# Swapping side chains on a minibinder for a putative transcriptional regulator

Our target is a putative transcriptional regulator.

Target sequence: MEIRTATEIGKCLSNQTRMQILEWLKEPEKNFPPHETLEHFNDGVCVTYIQEKAGLSQSTISTYLTNMEKCGLLISTRHGKWSYLKRNEEVIKQFTDFIS

Starting minibinder, our first template: GGKKMTEEEKEKAIDELMEKIYNNKRLKEAFKYYKDWLLMALFKNDEEKAEEVFDELIEEYKDGDEELKKAFEELREEAREILSN

Computed backbone of the complex, before any changes:
């Protein structure tokens, strides 16, 4: 991992809610209700559930999730018309290895 | 009378609106995850929620690109047509 990439990840994690989202997604079956349309969490959690759990505005959550995706911490998958977000475990491991 | 739009016709209209957003890089980036809230509003026939999404997008870009703002207004009218049927 390059130092510039690690710096961008660090900037993204300097917010309690963005860090909390990453933690909730470690155990989606414990932290979120089952999806109605996609009956598994293999590709992550739908955006509406993340917003509901965070209790923040649509504009705030949209910005946070976009920033986390751009820095590489989250992967967005489209199932049908809906977006699902999961942790990018490879990038997270590279980052923790870089700073350890 | 009769039905204004079948479930299949409504779903197709929603699909076409979403594809307009996805097929335009600027729209896709501007909507970010607002498209999922718009999609939910369209499925639930929630006119107030759909208007809220567009109000927030237009406010976010109020000082910016006029072409993008015009596109938001056009998409808002398409959403209104879906919701009125």
């Amino acid at each position: 991992m390059e130092i510039r990439t690690a710096t961008e990840i660090g900037k993204c994690l300097s917010n309690q809610t963005r860090m909390q989202i990453l933690e909730w997604l470690k155990e989606p079956e414990k932290n979120f209700p089952p999806h109605e349309t996609l009956e598994h969490f293999n590709d992550g959690v739908c955006v509406t559930y993340i917003q509901e759990k965070a209790g923040l505005s649509q504009s705030t959550i949209s910005t946070y999730l976009t920033n986390m995706e751009k820095c590489g911490l989250l992967i967005s998958t489209r199932h049908g018309k809906w977006s699902y977000l999961k942790r990018n475990e490879e990038v997270i491991k590279q980052f923790t290895d870089f700073i350890s | 009378g009769g039905k204004k739009m079948t479930e299949e016709e409504k779903e197709k209209a929603i699909d076409e609106l979403m594809e307009k957003i996805y097929n335009n890089k600027r729209l896709k980036e501007a909507f970010k995850y607002y498209k999922d809230w718009l999609l939910m509003a369209l499925f639930k026939n929630d006119e107030e929620k759909a208007e809220e999404v567009f109000d927030e997008l237009i406010e976010e870009y109020k000082d910016g690109d006029e072409e993008l703002k015009k596109a938001f207004e056009e998409l808002r009218e398409e959403a209104r047509e879906i919701l009125s049927n």

Nobody has measured binding here: every structure and outcome we discuss is a computer prediction.

## Trial 1: K32H/E52H

We begin with two histidines. Binder K32, on helix 2, rests against target T66, while binder E52, on helix 3, grazes target Q58.

Predicted binding is essentially unchanged, and we keep the template. H32 hydrogen-bonds to target T66 and E69, and binder M18 and K44 gain contacts, but binder W37 loses its hydrogen bond to target Q51. Perhaps gains and losses cancel.

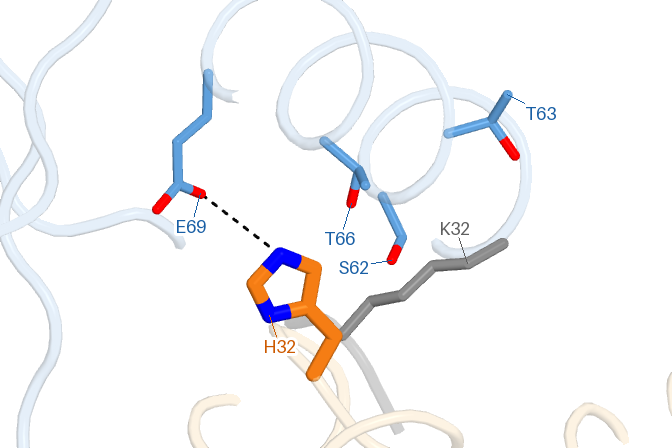
K32H beside target T66 and E69, with the old side chain gray, the new one orange and target residues blue. Dashes in these pictures mark polar contacts in a single prediction; a bond that most other predictions lack is treated as absent in the text.

## Trial 2: K49H

Next we swap binder K49, a helix 3 lysine that just brushes target Q58.

Computed binding goes down. H49 does form a hydrogen bond to Q58, so the contacts don't explain the loss.

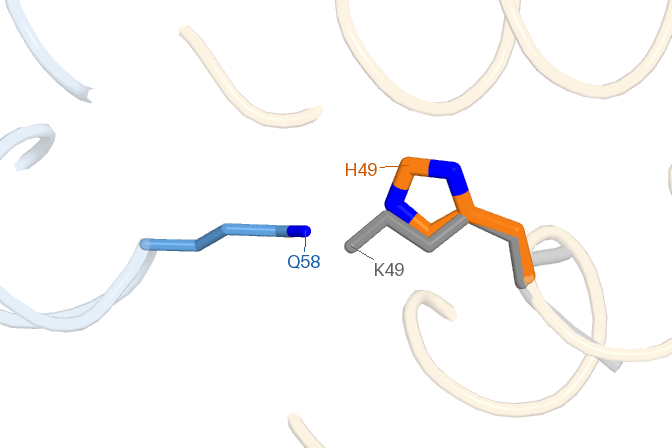
K49H beside target Q58.

## Trial 3: Y22H/Y33R

Now consider two binder tyrosines. Y22, on helix 1, leans on target R78. Y33, on helix 2, sits among target V47, L65, S83 and L85 and hydrogen-bonds to E69.

This pair comes out far behind in the prediction, and the binder cannot be placed reliably. We might suspect arginine's charge in such greasy surroundings, though two things have changed at once.

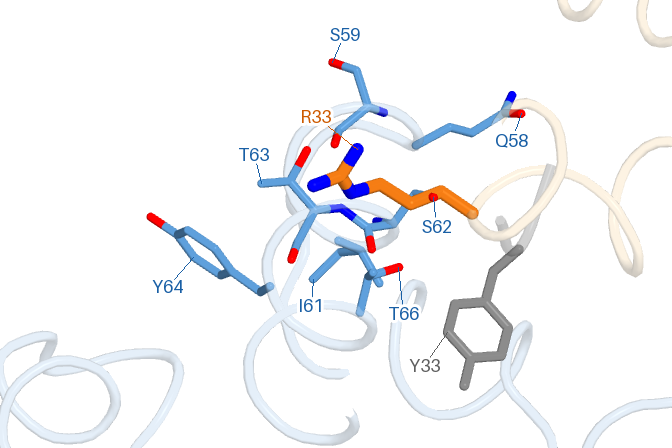
Y33R laid onto the template's pose, near target S62 and T66.

## Trial 4: D15S/Y22R/L39F

Binder D15, on helix 1, forms a salt bridge with target K81. Binder Y22 meets target R78, and binder L39, on helix 2, lies against target K81 and W82.

Predicted binding is greatly reduced, with no trustworthy complex to inspect. A lost charge pair, repulsion between arginines and crowding by phenylalanine could each contribute.

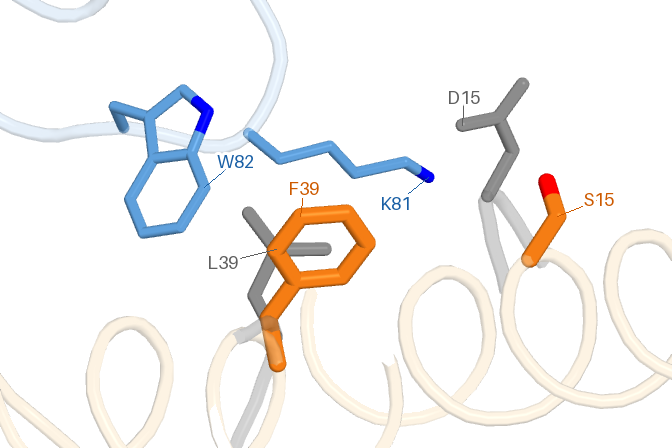
L39F and D15S with target K81 and W82.

## Trial 5: Y33N/W37R

Here two binder rings become polar side chains. Y33 occupies the target's V47, L65 and L85 patch. W37, a helical turn away, touches target V47, Q51, Q58, I61 and S62.

Computed binding goes down steeply, and the binder's position becomes uncertain. The likely cost is the nonpolar surface these rings bury.

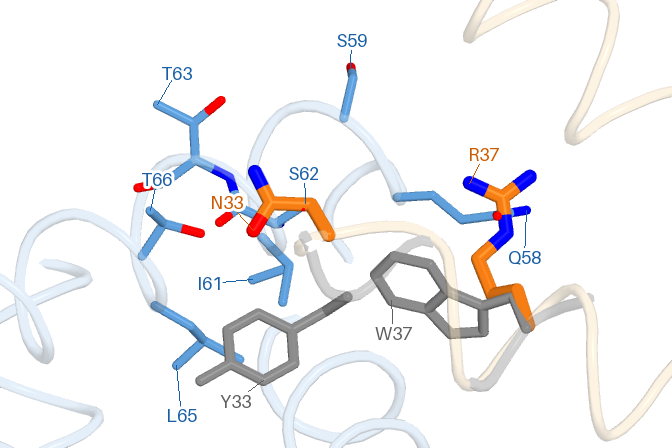
W37R and Y33N laid onto the template's pose, near target Q58, I61 and L65.

## Trial 6: K32I/Y33I

What about isoleucine? It replaces both binder K32, beside target T66, and binder Y33, beside target V47, L65 and L85.

The pair is predicted to be strongly deleterious, and no convincing arrangement emerges. Greasiness alone may not replace a ring's reach and flat shape, although K32I could share the blame.

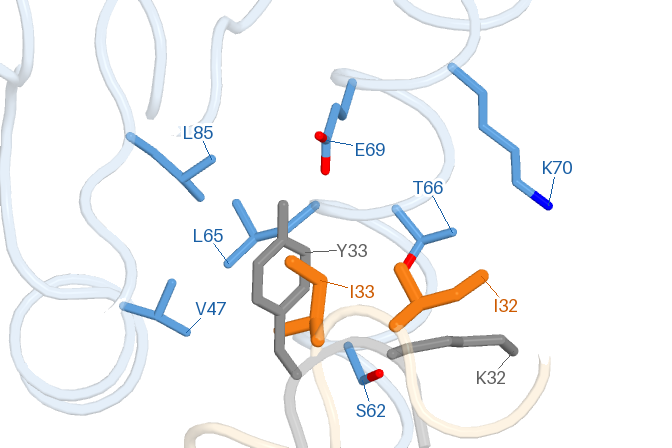
Y33I and K32I with target V47, L65, T66 and L85.

## Trial 7: L39D

This swap puts an acid where binder L39 touches target K81 and W82.

Predicted binding is reduced, and the docking is too uncertain to give new contacts. Despite the nearby lysine, aspartate probably pays too much to shed water beside the tryptophan.

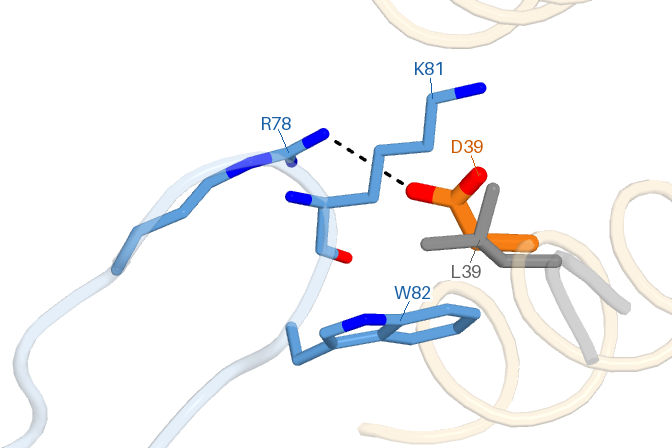
L39D with target R78, K81 and W82.

## Trial 8: D15E/E52Y

We lengthen binder D15, the salt-bridge partner of target K81, and put tyrosine at binder E52, on the fringe of target Q58.

Computed binding goes down sharply, leaving no dependable placement. The salt bridge may be sensitive to length, or the tyrosine may intrude; the contacts cannot tell us.

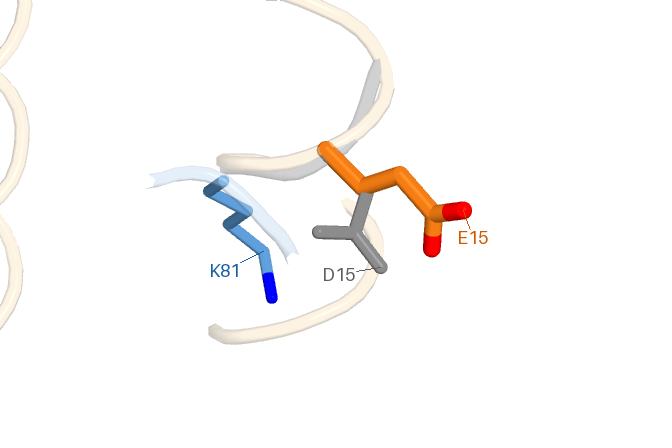
D15E laid onto the template's pose, beside target K81.

## Trial 9: L39Y/E52A

Binder L39, against target K81 and W82, becomes tyrosine, while binder E52, skimming target Q58, shrinks to alanine.

The variant comes out behind in the prediction. Y39 keeps both neighbors, A52 makes no lasting contact, and binder W37 loses its hydrogen bond to target Q51. The bulkier ring may nudge helix 2, but neither swap is tested alone.

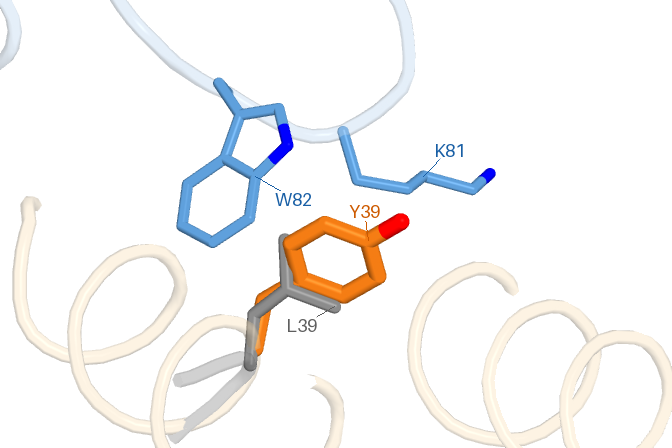
L39Y with target K81 and W82.

## Trial 10: Y33R

Now arginine alone replaces binder Y33, the ring among target V47, L65 and L85.

Predicted binding is greatly reduced, and the binder finds no clear seat. This swap could therefore account for trial 3 by itself, probably because the patch suits a ring better than a charge.

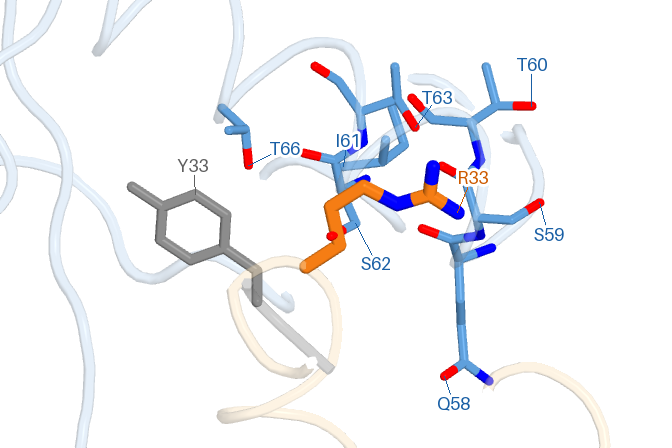
Y33R laid onto the template's pose, near target I61, S62 and T66.

## Trial 11: D36K

Binder D36, on helix 2, hydrogen-bonds to both the backbone and side chain of target S83. Lysine reverses its charge and adds length.

The swap is predicted to be strongly deleterious, with no credible complex. Lysine cannot accept hydrogen bonds through its charged tip, and it is probably too long for this spot against the target's strand.

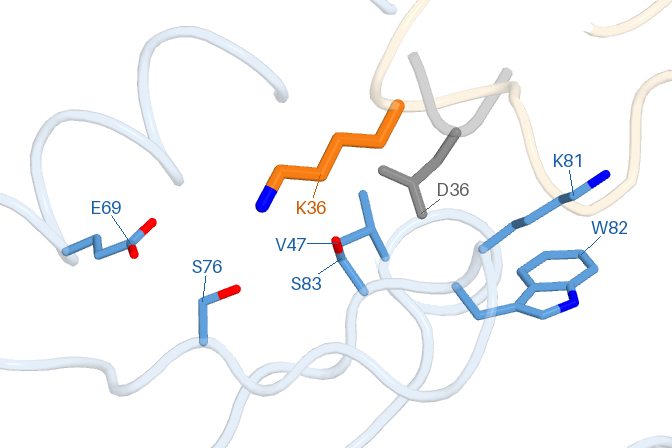
D36K with target V47, W82 and S83.

## Trial 12: W37F

We return to binder W37, which lies among target V47, Q58, I61 and S62 and hydrogen-bonds to Q51. Phenylalanine is smaller and has no ring nitrogen.

Computed binding goes up, and this becomes our template. F37 gives up the hydrogen bond and target S62 but reaches T48. Binder Y33 adds a hydrogen bond to target S76, and binder D36 meets target V47. The smaller ring may let helix 2 settle more snugly.

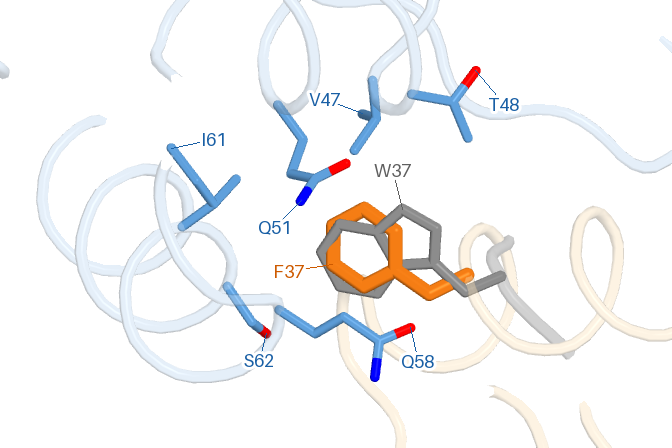
W37F with target V47, T48, Q51 and I61.

## Trial 13: M18F/Y33F/Y34W

In this template, binder M18, on helix 1, touches target K81. Binder Y33 hydrogen-bonds to target E69 and S76 from its nonpolar patch, and its neighbor Y34 lies over target S59 and S62.

The trio comes out ahead in the prediction, and we carry it forward. F18 stays against K81, now joined by binder I14. F33 holds the patch without hydrogen bonds, while W34 extends to target Q58 and hydrogen-bonds to S62. We cannot divide the credit, but position 33 seems to need its ring more than its hydroxyl.

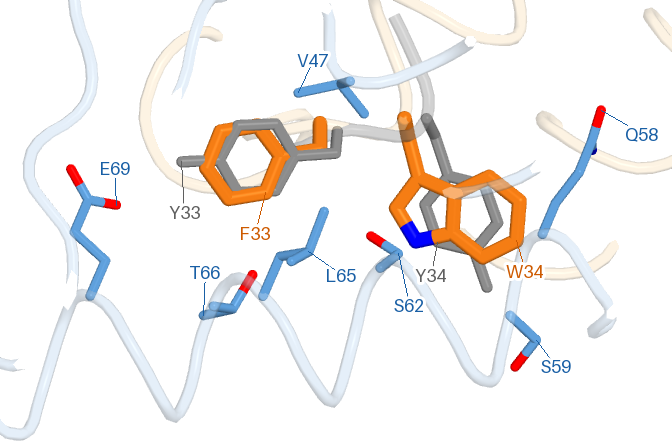
Y33F and Y34W with target V47, Q58, S62 and L65.

## Trial 14: M40K/F43Y

Further along helix 2, binder M40 rests on target T48 and W82, while binder F43 currently has no consistent partner.

Predicted binding is improved, so both swaps join the template. K40 keeps methionine's neighbors and adds a salt bridge to the target's E52. Y43 touches W82 and hydrogen-bonds to target K81, which also pairs with binder E11. Both swaps plausibly add a polar tip while supplying nonpolar contact.

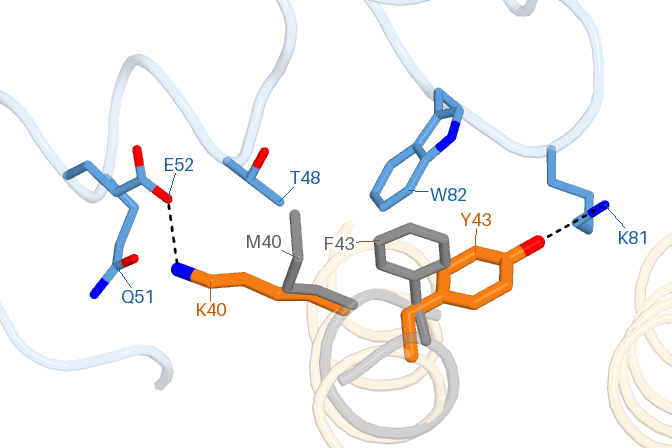
M40K and F43Y with target T48, E52, K81 and W82.

## Trial 15: K28E/K40L

Binder K28, on helix 2, has no regular contact with the target. Binder K40 lies along target T48 and W82 and pairs with target E52.

Together the swaps are predicted to be neutral, and the template stays. E28 remains unengaged, and L40 keeps the packing without the salt bridge. Binder W34 loses its hydrogen bond, while binder E56 reaches target S59. The charge at position 40 may thus be dispensable.

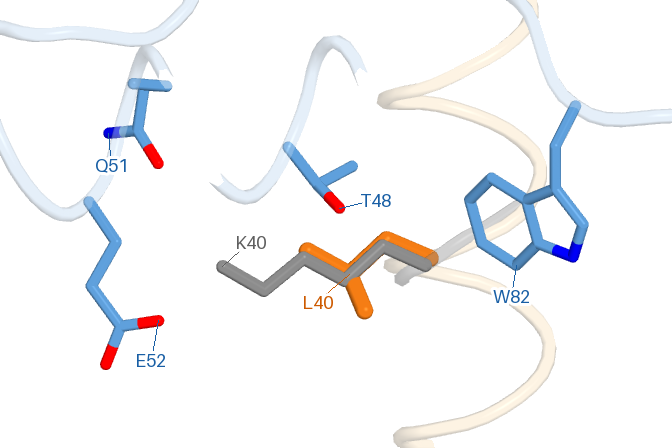
K40L with target T48, E52 and W82.

## Trial 16: L39A/E48K

We trim binder L39, beside target K81 and W82, and reverse the charge of binder E48, a helix 3 residue with no stable target partner.

Predicted binding is about unchanged, so neither swap is kept. A39 still touches both residues, and K48 stays free. Binder D36 gains contact with W82 and binder Y43 with K81, perhaps making up for the lost bulk.

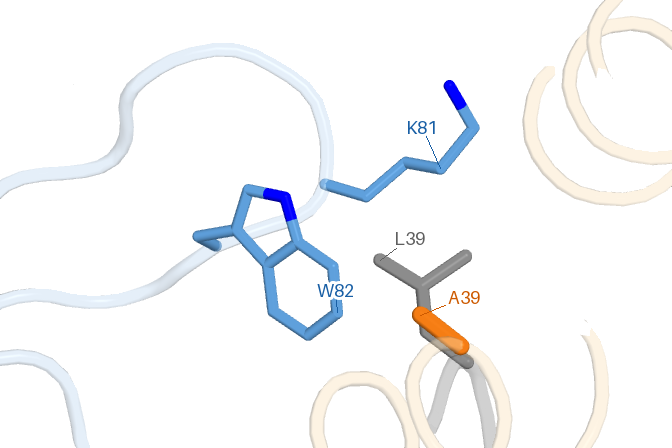
L39A with target K81 and W82.

## Trial 17: K35G/D36S

Binder K35 hydrogen-bonds to target S83 and the backbone of target K81. Binder D36 touches target V47 and hydrogen-bonds to S83. Both now shrink.

Computed binding goes up, and we adopt the pair. G35 makes no persistent contact, while S36 keeps the bond to the S83 backbone and touches target W82. Binder F33 loses touch with S83, but the backbone of binder K32 now bonds to it. Smaller residues may let the helix approach the strand more closely.

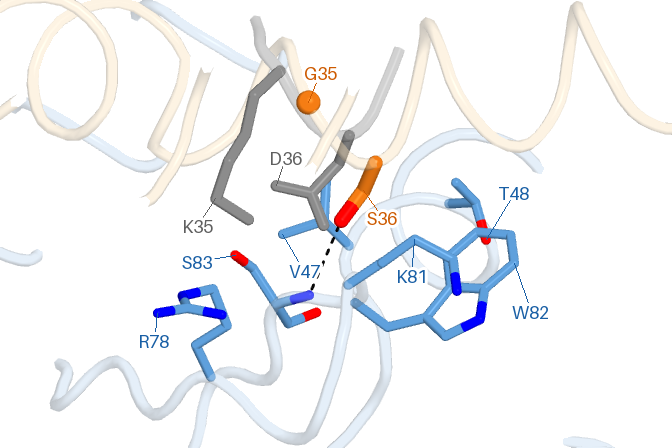
D36S and K35G with target K81, W82 and S83.

## The resulting design

Our best design carries M18F/Y33F/Y34W/K35G/D36S/W37F/M40K/F43Y. It comes out far ahead of the start in the prediction, with a confidently modelled interface.

Final sequence: GGKKMTEEEKEKAIDELFEKIYNNKRLKEAFKFWGSFLLKALYKNDEEKAEEVFDELIEEYKDGDEELKKAFEELREEAREILSN

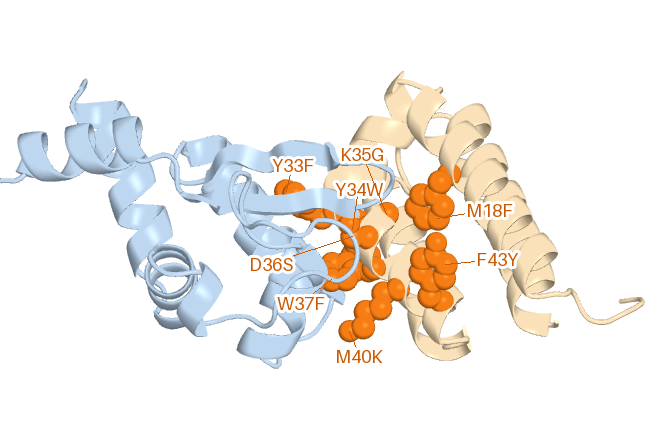
The whole final complex, with the target pale blue, the binder pale orange and side chains that differ from the start as orange spheres.

So what does this target want? The predictions favor an interface carried by binder helix 2. Phenylalanine at 33 covers target V47, L65 and L85, another at 37 fits against target V47, T48 and I61, and tryptophan at 34 spans target Q58, S59 and S62. Of these choices, only F37 is tested alone.

Beside the target's strand, they favor small residues at binder positions 35 and 36, with 36 able to hydrogen-bond to the backbone of target S83. Around target W82, they favor a modest nonpolar side chain at 39, a hydrocarbon stretch at 40 and tyrosine at 43. Binder helix 1 supports all this, with D15, F18 and Y22 gathered around target K81.

The predictions argue against arginine at binder position 33, lysine at 36, aspartate at 39 and histidine at 49. Less directly, from combined swaps, they also warn against other nonaromatic residues at 33, a charge at 37, a bulky ring at 39 and disturbing D15.